# Substitutions in a minibinder against a FeoA domain protein

The target was a FeoA domain-containing protein from Bowdeniella nasicola: MTLAQLIAAAPRRGLHRRLPAGSLRITDIDVVPAARLRVREMGLRVGQVIRIAQRGAFGGLVLAIGTSRVAIDRATAQHISVEEIQP

The starting design was a 71-residue minibinder: METAREVVERKREAIEEDVRRVARREPNPEGVIYFLLWSEELGDGFARARVYFRRREDGEVPLRIEPLPPQ

Structure prediction before any mutation:
Amino acid sequence: MTLAQLIAAAPRRGLHRRLPAGSLRITDIDVVPAARLRVREMGLRVGQVIRIAQRGAFGGLVLAIGTSRVAIDRATAQHISVEEIQP
Amino acid sequence: METAREVVERKREAIEEDVRRVARREPNPEGVIYFLLWSEELGDGFARARVYFRRREDGEVPLRIEPLPPQ
């Protein structure tokens, strides 16, 4: 499931979306090879554990990757797939 | 055709809004947020920016947006 699909599937109530609160693992990053190193430098790599910290102002997400925050737009969210981590 | 700097500038207001929203929730008054912004006109599809912020007690959030190079 892509992060864009997660946003689209989340229940909506006005400006508030009820996004998953738990940890997610990145399962795929669909970018050209030239871009893969650049996104990896920001902590976006297959196997990386992330959380959704909040909604973004332009329909995207702010991701928590360890102590870092990475904001992505909705178009970028179409390129990153995740799965929920079961406790 | 856009450069990475032009993408960041075009989206400046949205970037600033996101940073202010994050800064208001962060327990640490100082921080850094990275932005990854897709653009079909860039060779590798993404503009990157690093944004430093400092939340003041009066509620203002001064910030500095640093576009990152394409390497």

The site centred on the target strand running from R69 to I72, with which the binder's first strand paired, backbone to backbone. On one side, the binder's helix lay across target residues Q54 to F58. On the other, the binder's sheet met two target helices, one carrying A35, R38, V39 and M42, the other A75, T76 and H79, just beyond the acidic loop residue D73.

All structures and outcomes here were computed rather than measured, and real binding may differ.

## Round 1: L37V

Binder L37, in the first strand, rested against target F58 and D73. With L37V, the binder was expected to bind less avidly than the current lead, at this point the starting design.

Valine only grazed target D73 and T76, and binder K11 lost its salt bridge to target D73. The shorter side chain probably could not fill the space leucine had occupied.

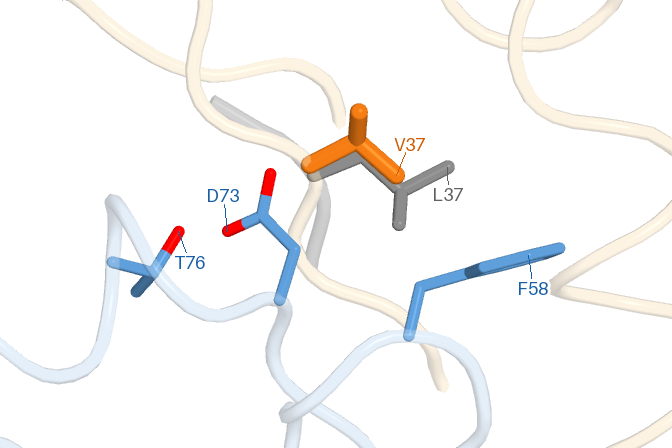
L37V near target F58, D73 and T76, with the old side chain gray, the new one orange and target residues blue. These views use one predicted model apiece and draw its polar contacts as dashes; the text counts only contacts that most of the models share.

## Round 2: L37K

The same leucine, beside target F58 and D73, became lysine. This variant was predicted to bind far less avidly than the current lead.

Lysine formed a salt bridge with target D73, but binder K11 and the backbone of binder W38 both lost their bonds to that aspartate. The new ion pair apparently displaced existing interactions while sacrificing nonpolar packing.

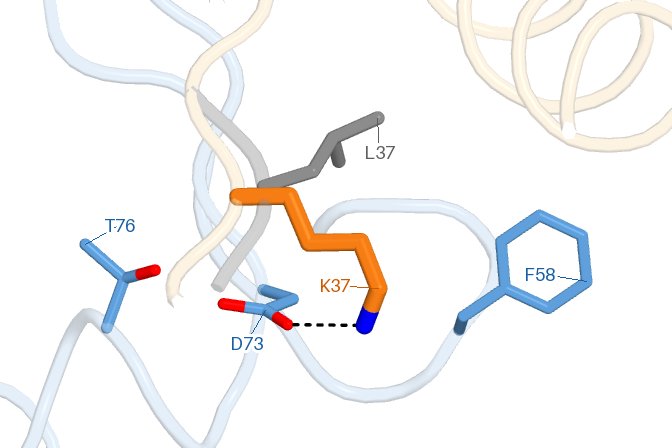
L37K with target F58, D73 and T76.

## Round 3: Y34I

Binder Y34 touched target M42 and paired through its backbone with target R69 and A71. The prediction put Y34I on par with the current lead, which stayed in place.

Isoleucine kept all these contacts, consistent with a position that works mainly through its backbone.

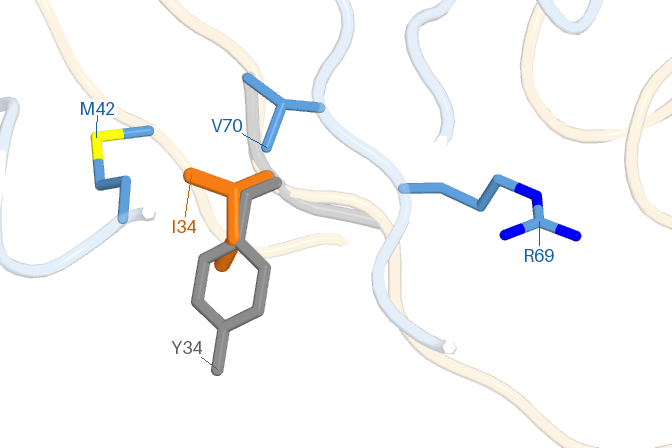
Y34I with target M42, R69 and V70.

## Round 4: D18T

In the binder's helix, D18 lay over target G56 and A57 and hydrogen-bonded to the latter's backbone. With D18T, the binder was expected to bind more avidly than the current lead, and the substitution was carried forward.

Threonine kept that bond and the contact with target G56. Nearby, binder E13 reached target F58, and binder R21 gained a backbone hydrogen bond to target Q54. Burying a carboxylate is costly, so a neutral hydroxyl may have suited this close approach better.

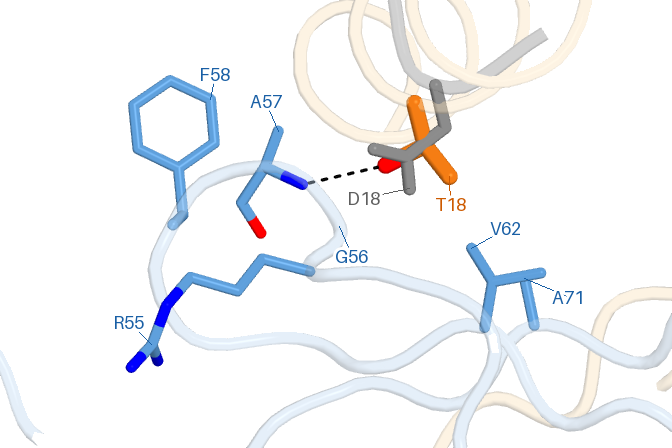
D18T with target R55, G56, A57 and F58.

## Round 5: E17I+Y34L+W38Y+F53Y

Binder E17, in the helix, touched target A57, while binder Y34 paired with the target strand. Binder W38 lay against target A75 and H79, its backbone bonded to target D73 and T76. F53, in the binder's second strand, had no lasting target contact. The variant was predicted to bind more avidly than the current lead, and all four substitutions were kept.

Binder I17 now covered target F58 as well as A57, while contacts at the other three positions were unchanged. Extra hydrophobic packing is a plausible reason, but no single substitution could be credited.

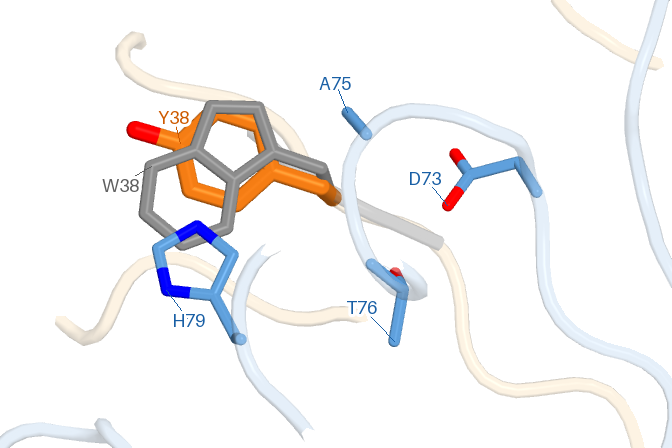
W38Y with target D73, A75, T76 and H79.

## Round 6: V32P

V32, early in the binder's first strand, only brushed target R69. For V32P, the prediction was looser binding than the current lead.

Proline made the same marginal contact, so the interface offered little explanation. Its constrained backbone and missing amide hydrogen may have strained the strand.

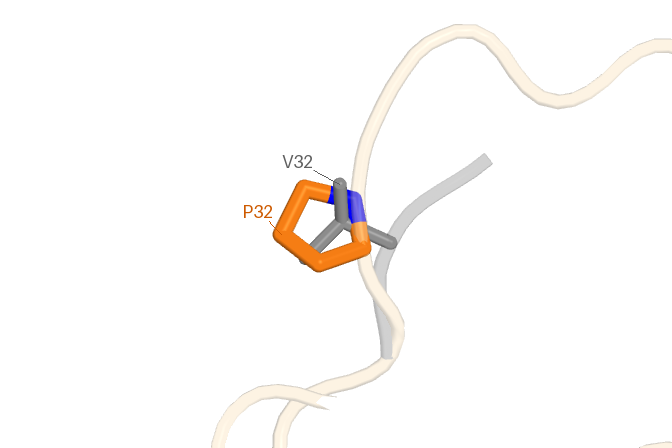
V32P, with no target residue near enough to be drawn.

## Round 7: A14G+R48M+P70K+Q71H

A14, in the binder's helix, sat against target F58. R48, in its second strand, touched target R38 and M42 and formed a salt bridge with target E41. In its tail, P70 grazed target R38 and Q71 hydrogen-bonded to target E41. With all four replaced, the binder was expected to bind far less avidly than the current lead.

The variant could not be placed reliably on the target, so its contacts were unknown. Glycine may have weakened the helix, and methionine cannot form a salt bridge, but neither effect was isolated.

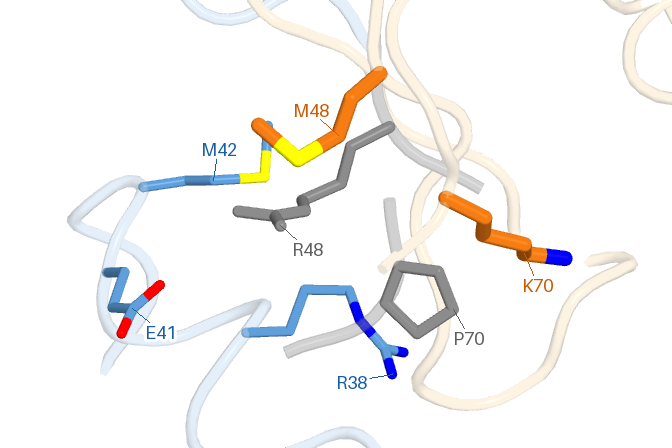
R48M and P70K, laid onto the earlier design's pose, with target R38, E41 and M42.

## Round 8: D44T

Binder loop residue D44 touched target A35 and formed a salt bridge with target R38. The D44T variant was predicted to bind more avidly than the current lead, and it took over.

Threonine settled against target A34, while target R38 gained a backbone hydrogen bond with binder Q71. Exposed salt bridges often contribute little, so trading this one for packing and a new bond may have paid off.

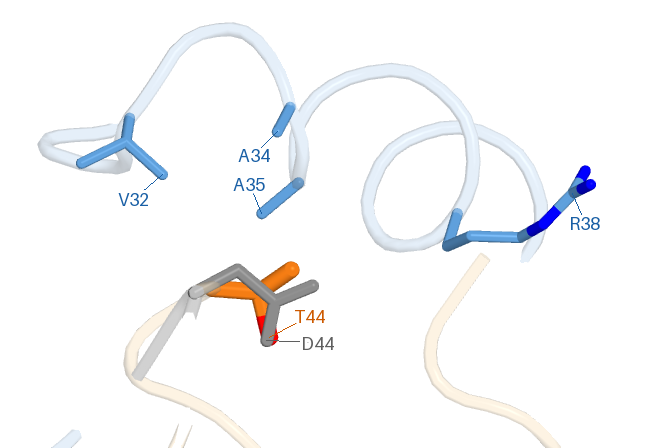
D44T with target V32, A34, A35 and R38.

## Round 9: Y38T

Binder Y38 lay against target A75 and H79, with backbone bonds to target D73 and T76. Y38T was modelled as a looser binder than the current lead.

Threonine engaged only target D73, and binder L36 lost its hold on target T76. A new hydrogen bond to the aspartate apparently could not replace a ring lying across the target helix.

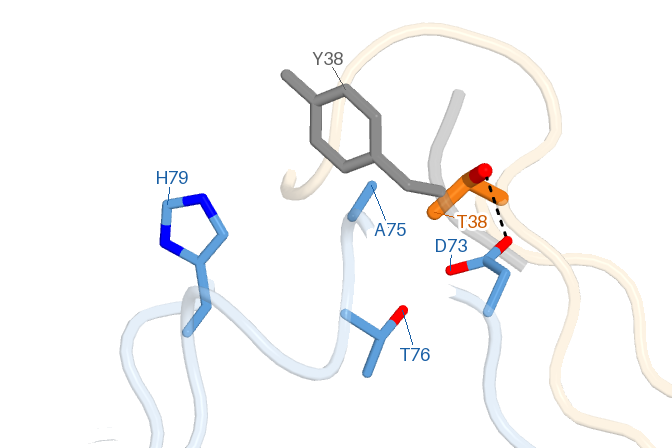
Y38T with target D73, A75, T76 and H79.

## Round 10: F46V

From the binder's second strand, F46 reached target V31, T76 and H79. With F46V, the binder was expected to bind less avidly than the current lead.

Valine merely skimmed target A35 and V39, and binder L36 lost its backbone bond to target T76. The smaller residue probably left a gap between the target helices.

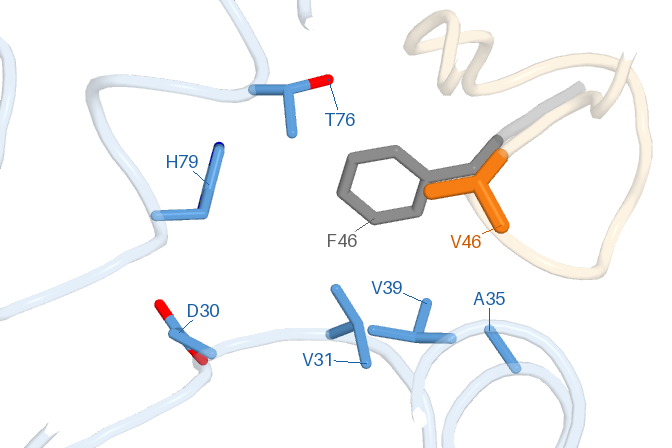
F46V with target V31, A35, V39, T76 and H79.

## Round 11: L34Y

Binder L34, which touched target M42 and paired with target R69 and A71, reverted to tyrosine. The variant was predicted to bind about as well as the current lead, and leucine stayed.

The methionine contact disappeared but the pairing held, again suggesting that the backbone mattered most here. Y34L had therefore probably contributed little in round 5.

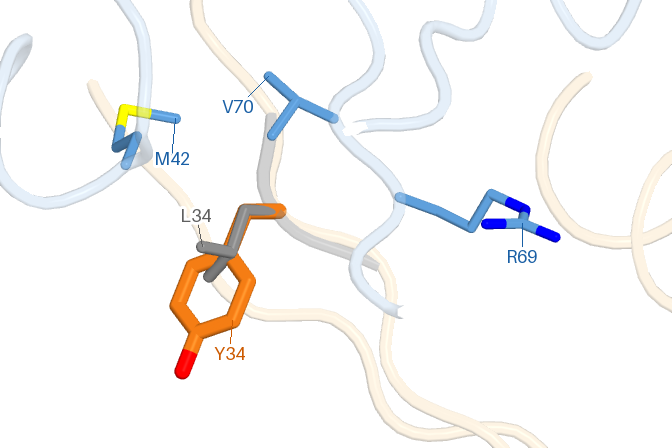
L34Y with target M42, R69 and V70.

## Round 12: L37E

In the current lead, binder L37 leaned on target D73. The prediction for L37E was far looser binding.

Glutamate put a negative charge beside that aspartate, and binder L36 lost contact with target V39 and T76. Repulsion probably compounded the loss of leucine's packing, although lysine's result argued against the sign of the charge being the whole story.

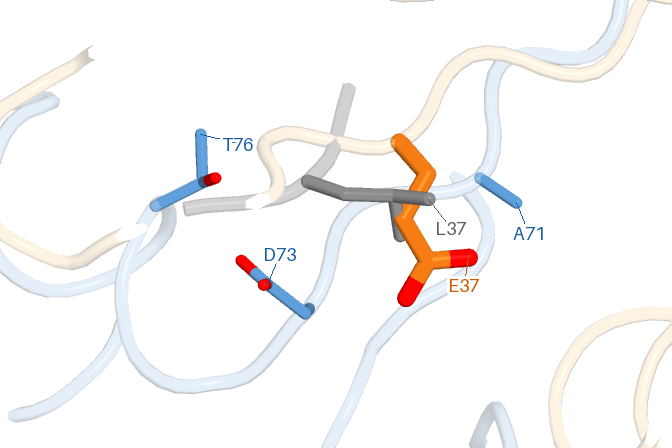
L37E with target A71, D73 and T76.

## Round 13: K11R+V22L+L36F+R48P

In the binder's helix, K11 formed a salt bridge with target D73, and V22 touched target V62. In its sheet, L36 nestled among target V39, M42 and T76, and R48 lay against target R38 and M42. With these substitutions, the binder was expected to bind far less avidly than the current lead.

Binder R11 kept the salt bridge, and binder L22 added contacts with target Q54 and R69. Binder F36 left target V39 and T76 for L44, V70 and I72. Binder P48 retained its packing, but proline fits poorly within a strand. A distorted sheet or an oversized residue at position 36 could explain the result, though the two could not be separated.

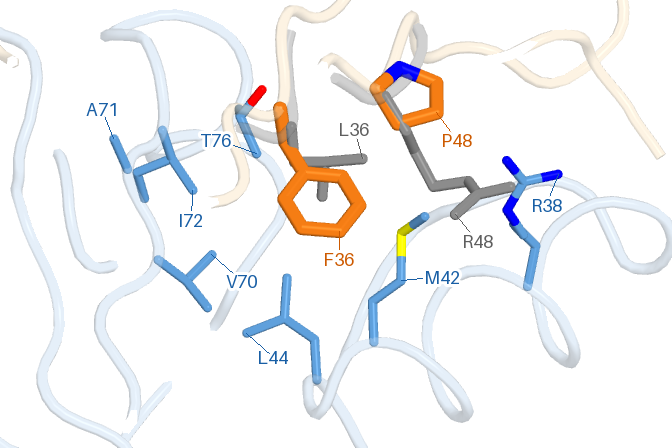
L36F and R48P with target R38, M42, L44, V70, I72 and T76.

## Round 14: Q71D

The binder's terminal Q71 made a backbone hydrogen bond to target R38. The Q71D variant was predicted to bind about as well as the current lead, and was not adopted.

Aspartate kept the bond without forming a salt bridge, so the side chain seemed to matter little.

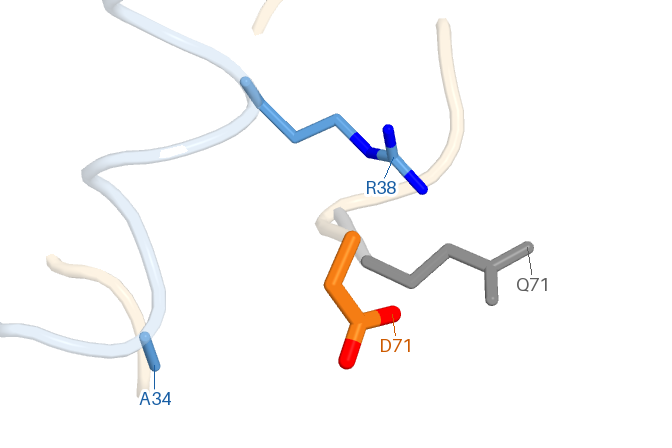
Q71D with target A34 and R38.

## Round 15: R21Q

R21, in the binder's helix, hydrogen-bonded to target Q54 and the backbone of target G56. The prediction placed R21Q level with the current lead, and arginine remained.

Glutamine kept only the backbone bond to target Q54, suggesting that the other was dispensable.

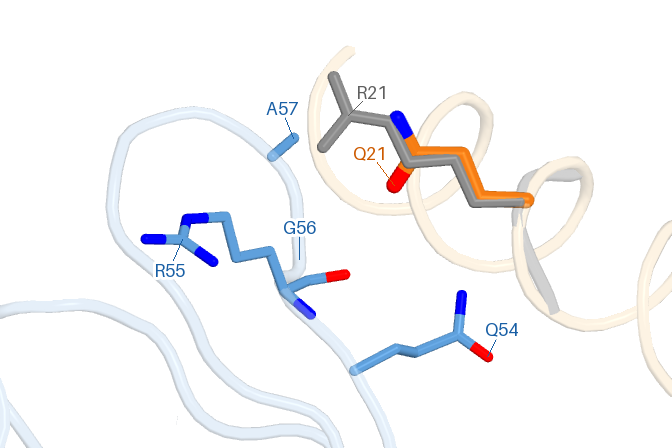
R21Q with target Q54, R55, G56 and A57.

## Round 16: E13D

Binder E13, also in the helix, touched target F58. With E13D, the binder was expected to bind as avidly as the current lead, which was retained.

The shorter aspartate had no persistent target contact, so the original one was probably worth little.

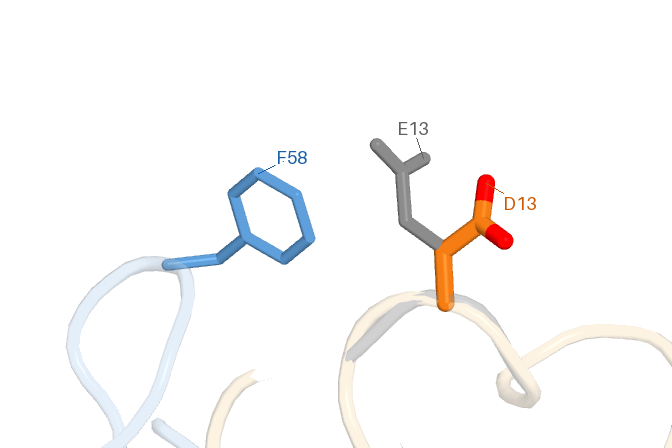
E13D with target F58.

## Round 17: Y38L

Leucine replaced binder Y38, whose side chain spanned target A75 and H79. The variant was predicted to bind far less avidly than the current lead.

Leucine preserved the backbone bonds and touched target A75, but missed target H79. Tryptophan and tyrosine had both reached that histidine, whereas threonine had not, pointing to a need for an aromatic ring. The contacts did not explain why the drop was larger than with threonine.

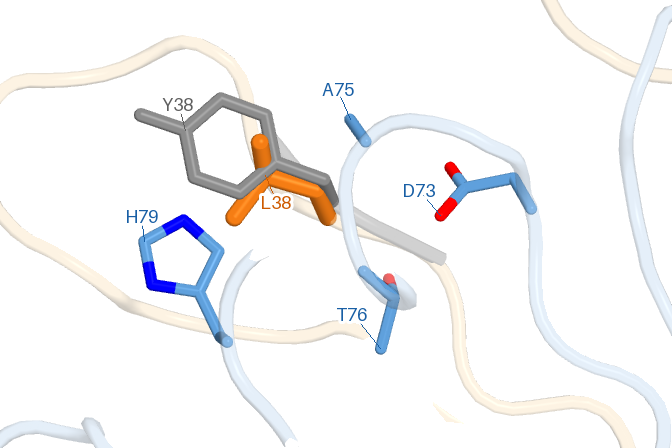
Y38L with target D73, A75, T76 and H79.

## Round 18: E13A

Binder E13, beside target F58, was cut back to alanine. E13A was computed to be on par with the current lead and was not kept.

The contact vanished again, this time along with the charge, and neither appeared important.

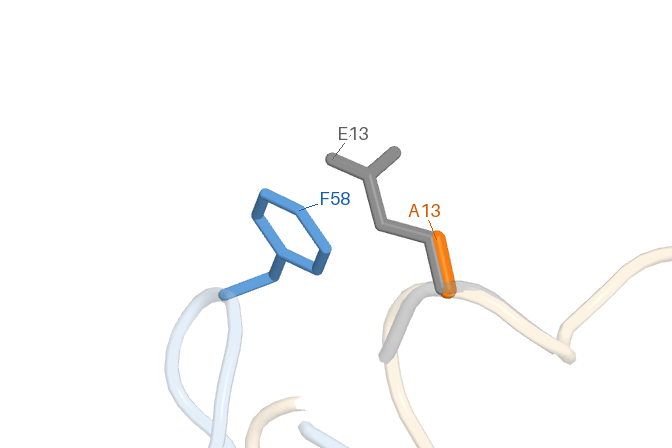
E13A with target F58.

## Round 19: L37Q

Binder L37, against target D73, became glutamine. With L37Q, the binder was expected to bind far less avidly than the current lead.

Glutamine still touched the aspartate, and the small shifts elsewhere did not account for so large a loss. Taken with valine, lysine and glutamate, it suggested that this position needed both leucine's reach and its nonpolar character.

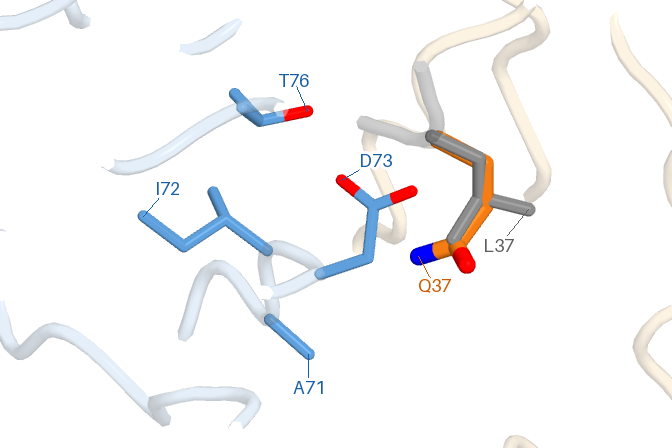
L37Q with target A71, I72, D73 and T76.

## The final design and what the target favors

The best design carried E17I+D18T+Y34L+W38Y+D44T+F53Y and was predicted to bind far more avidly than the starting one.

Its sequence was: METAREVVERKREAIEITVRRVARREPNPEGVILFLLYSEELGTGFARARVYYRRREDGEVPLRIEPLPPQ

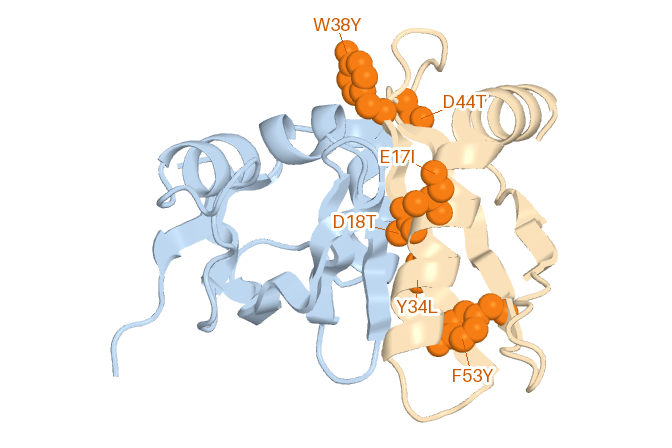
The final complex, with the target pale blue, the binder pale orange and the side chains that differ from the start shown as orange spheres.

The predictions favor a binder strand paired with target R69 and A71 through binder positions 34 and 36. Position 34 accepted tyrosine, isoleucine or leucine, but the side chains further along were more demanding. Binder position 37 favored leucine despite the neighbouring target D73, and position 38 favored an aromatic ring against target A75 and H79. Binder F46 supplied useful bulk between the target helices. Binder L36 sat among target V39, M42 and T76, though it was never varied alone.

Around this core, the predictions favor threonine over aspartate at binder positions 18 and 44, facing target G56 and A34 respectively. Isoleucine at binder position 17, over target A57 and F58, may also help, while binder positions 13, 21 and 71 tolerated the single substitutions tried. The predictions argue against charged, polar or shorter residues at binder position 37, smaller nonaromatic ones at 38 and 46, and proline in the binder's strands.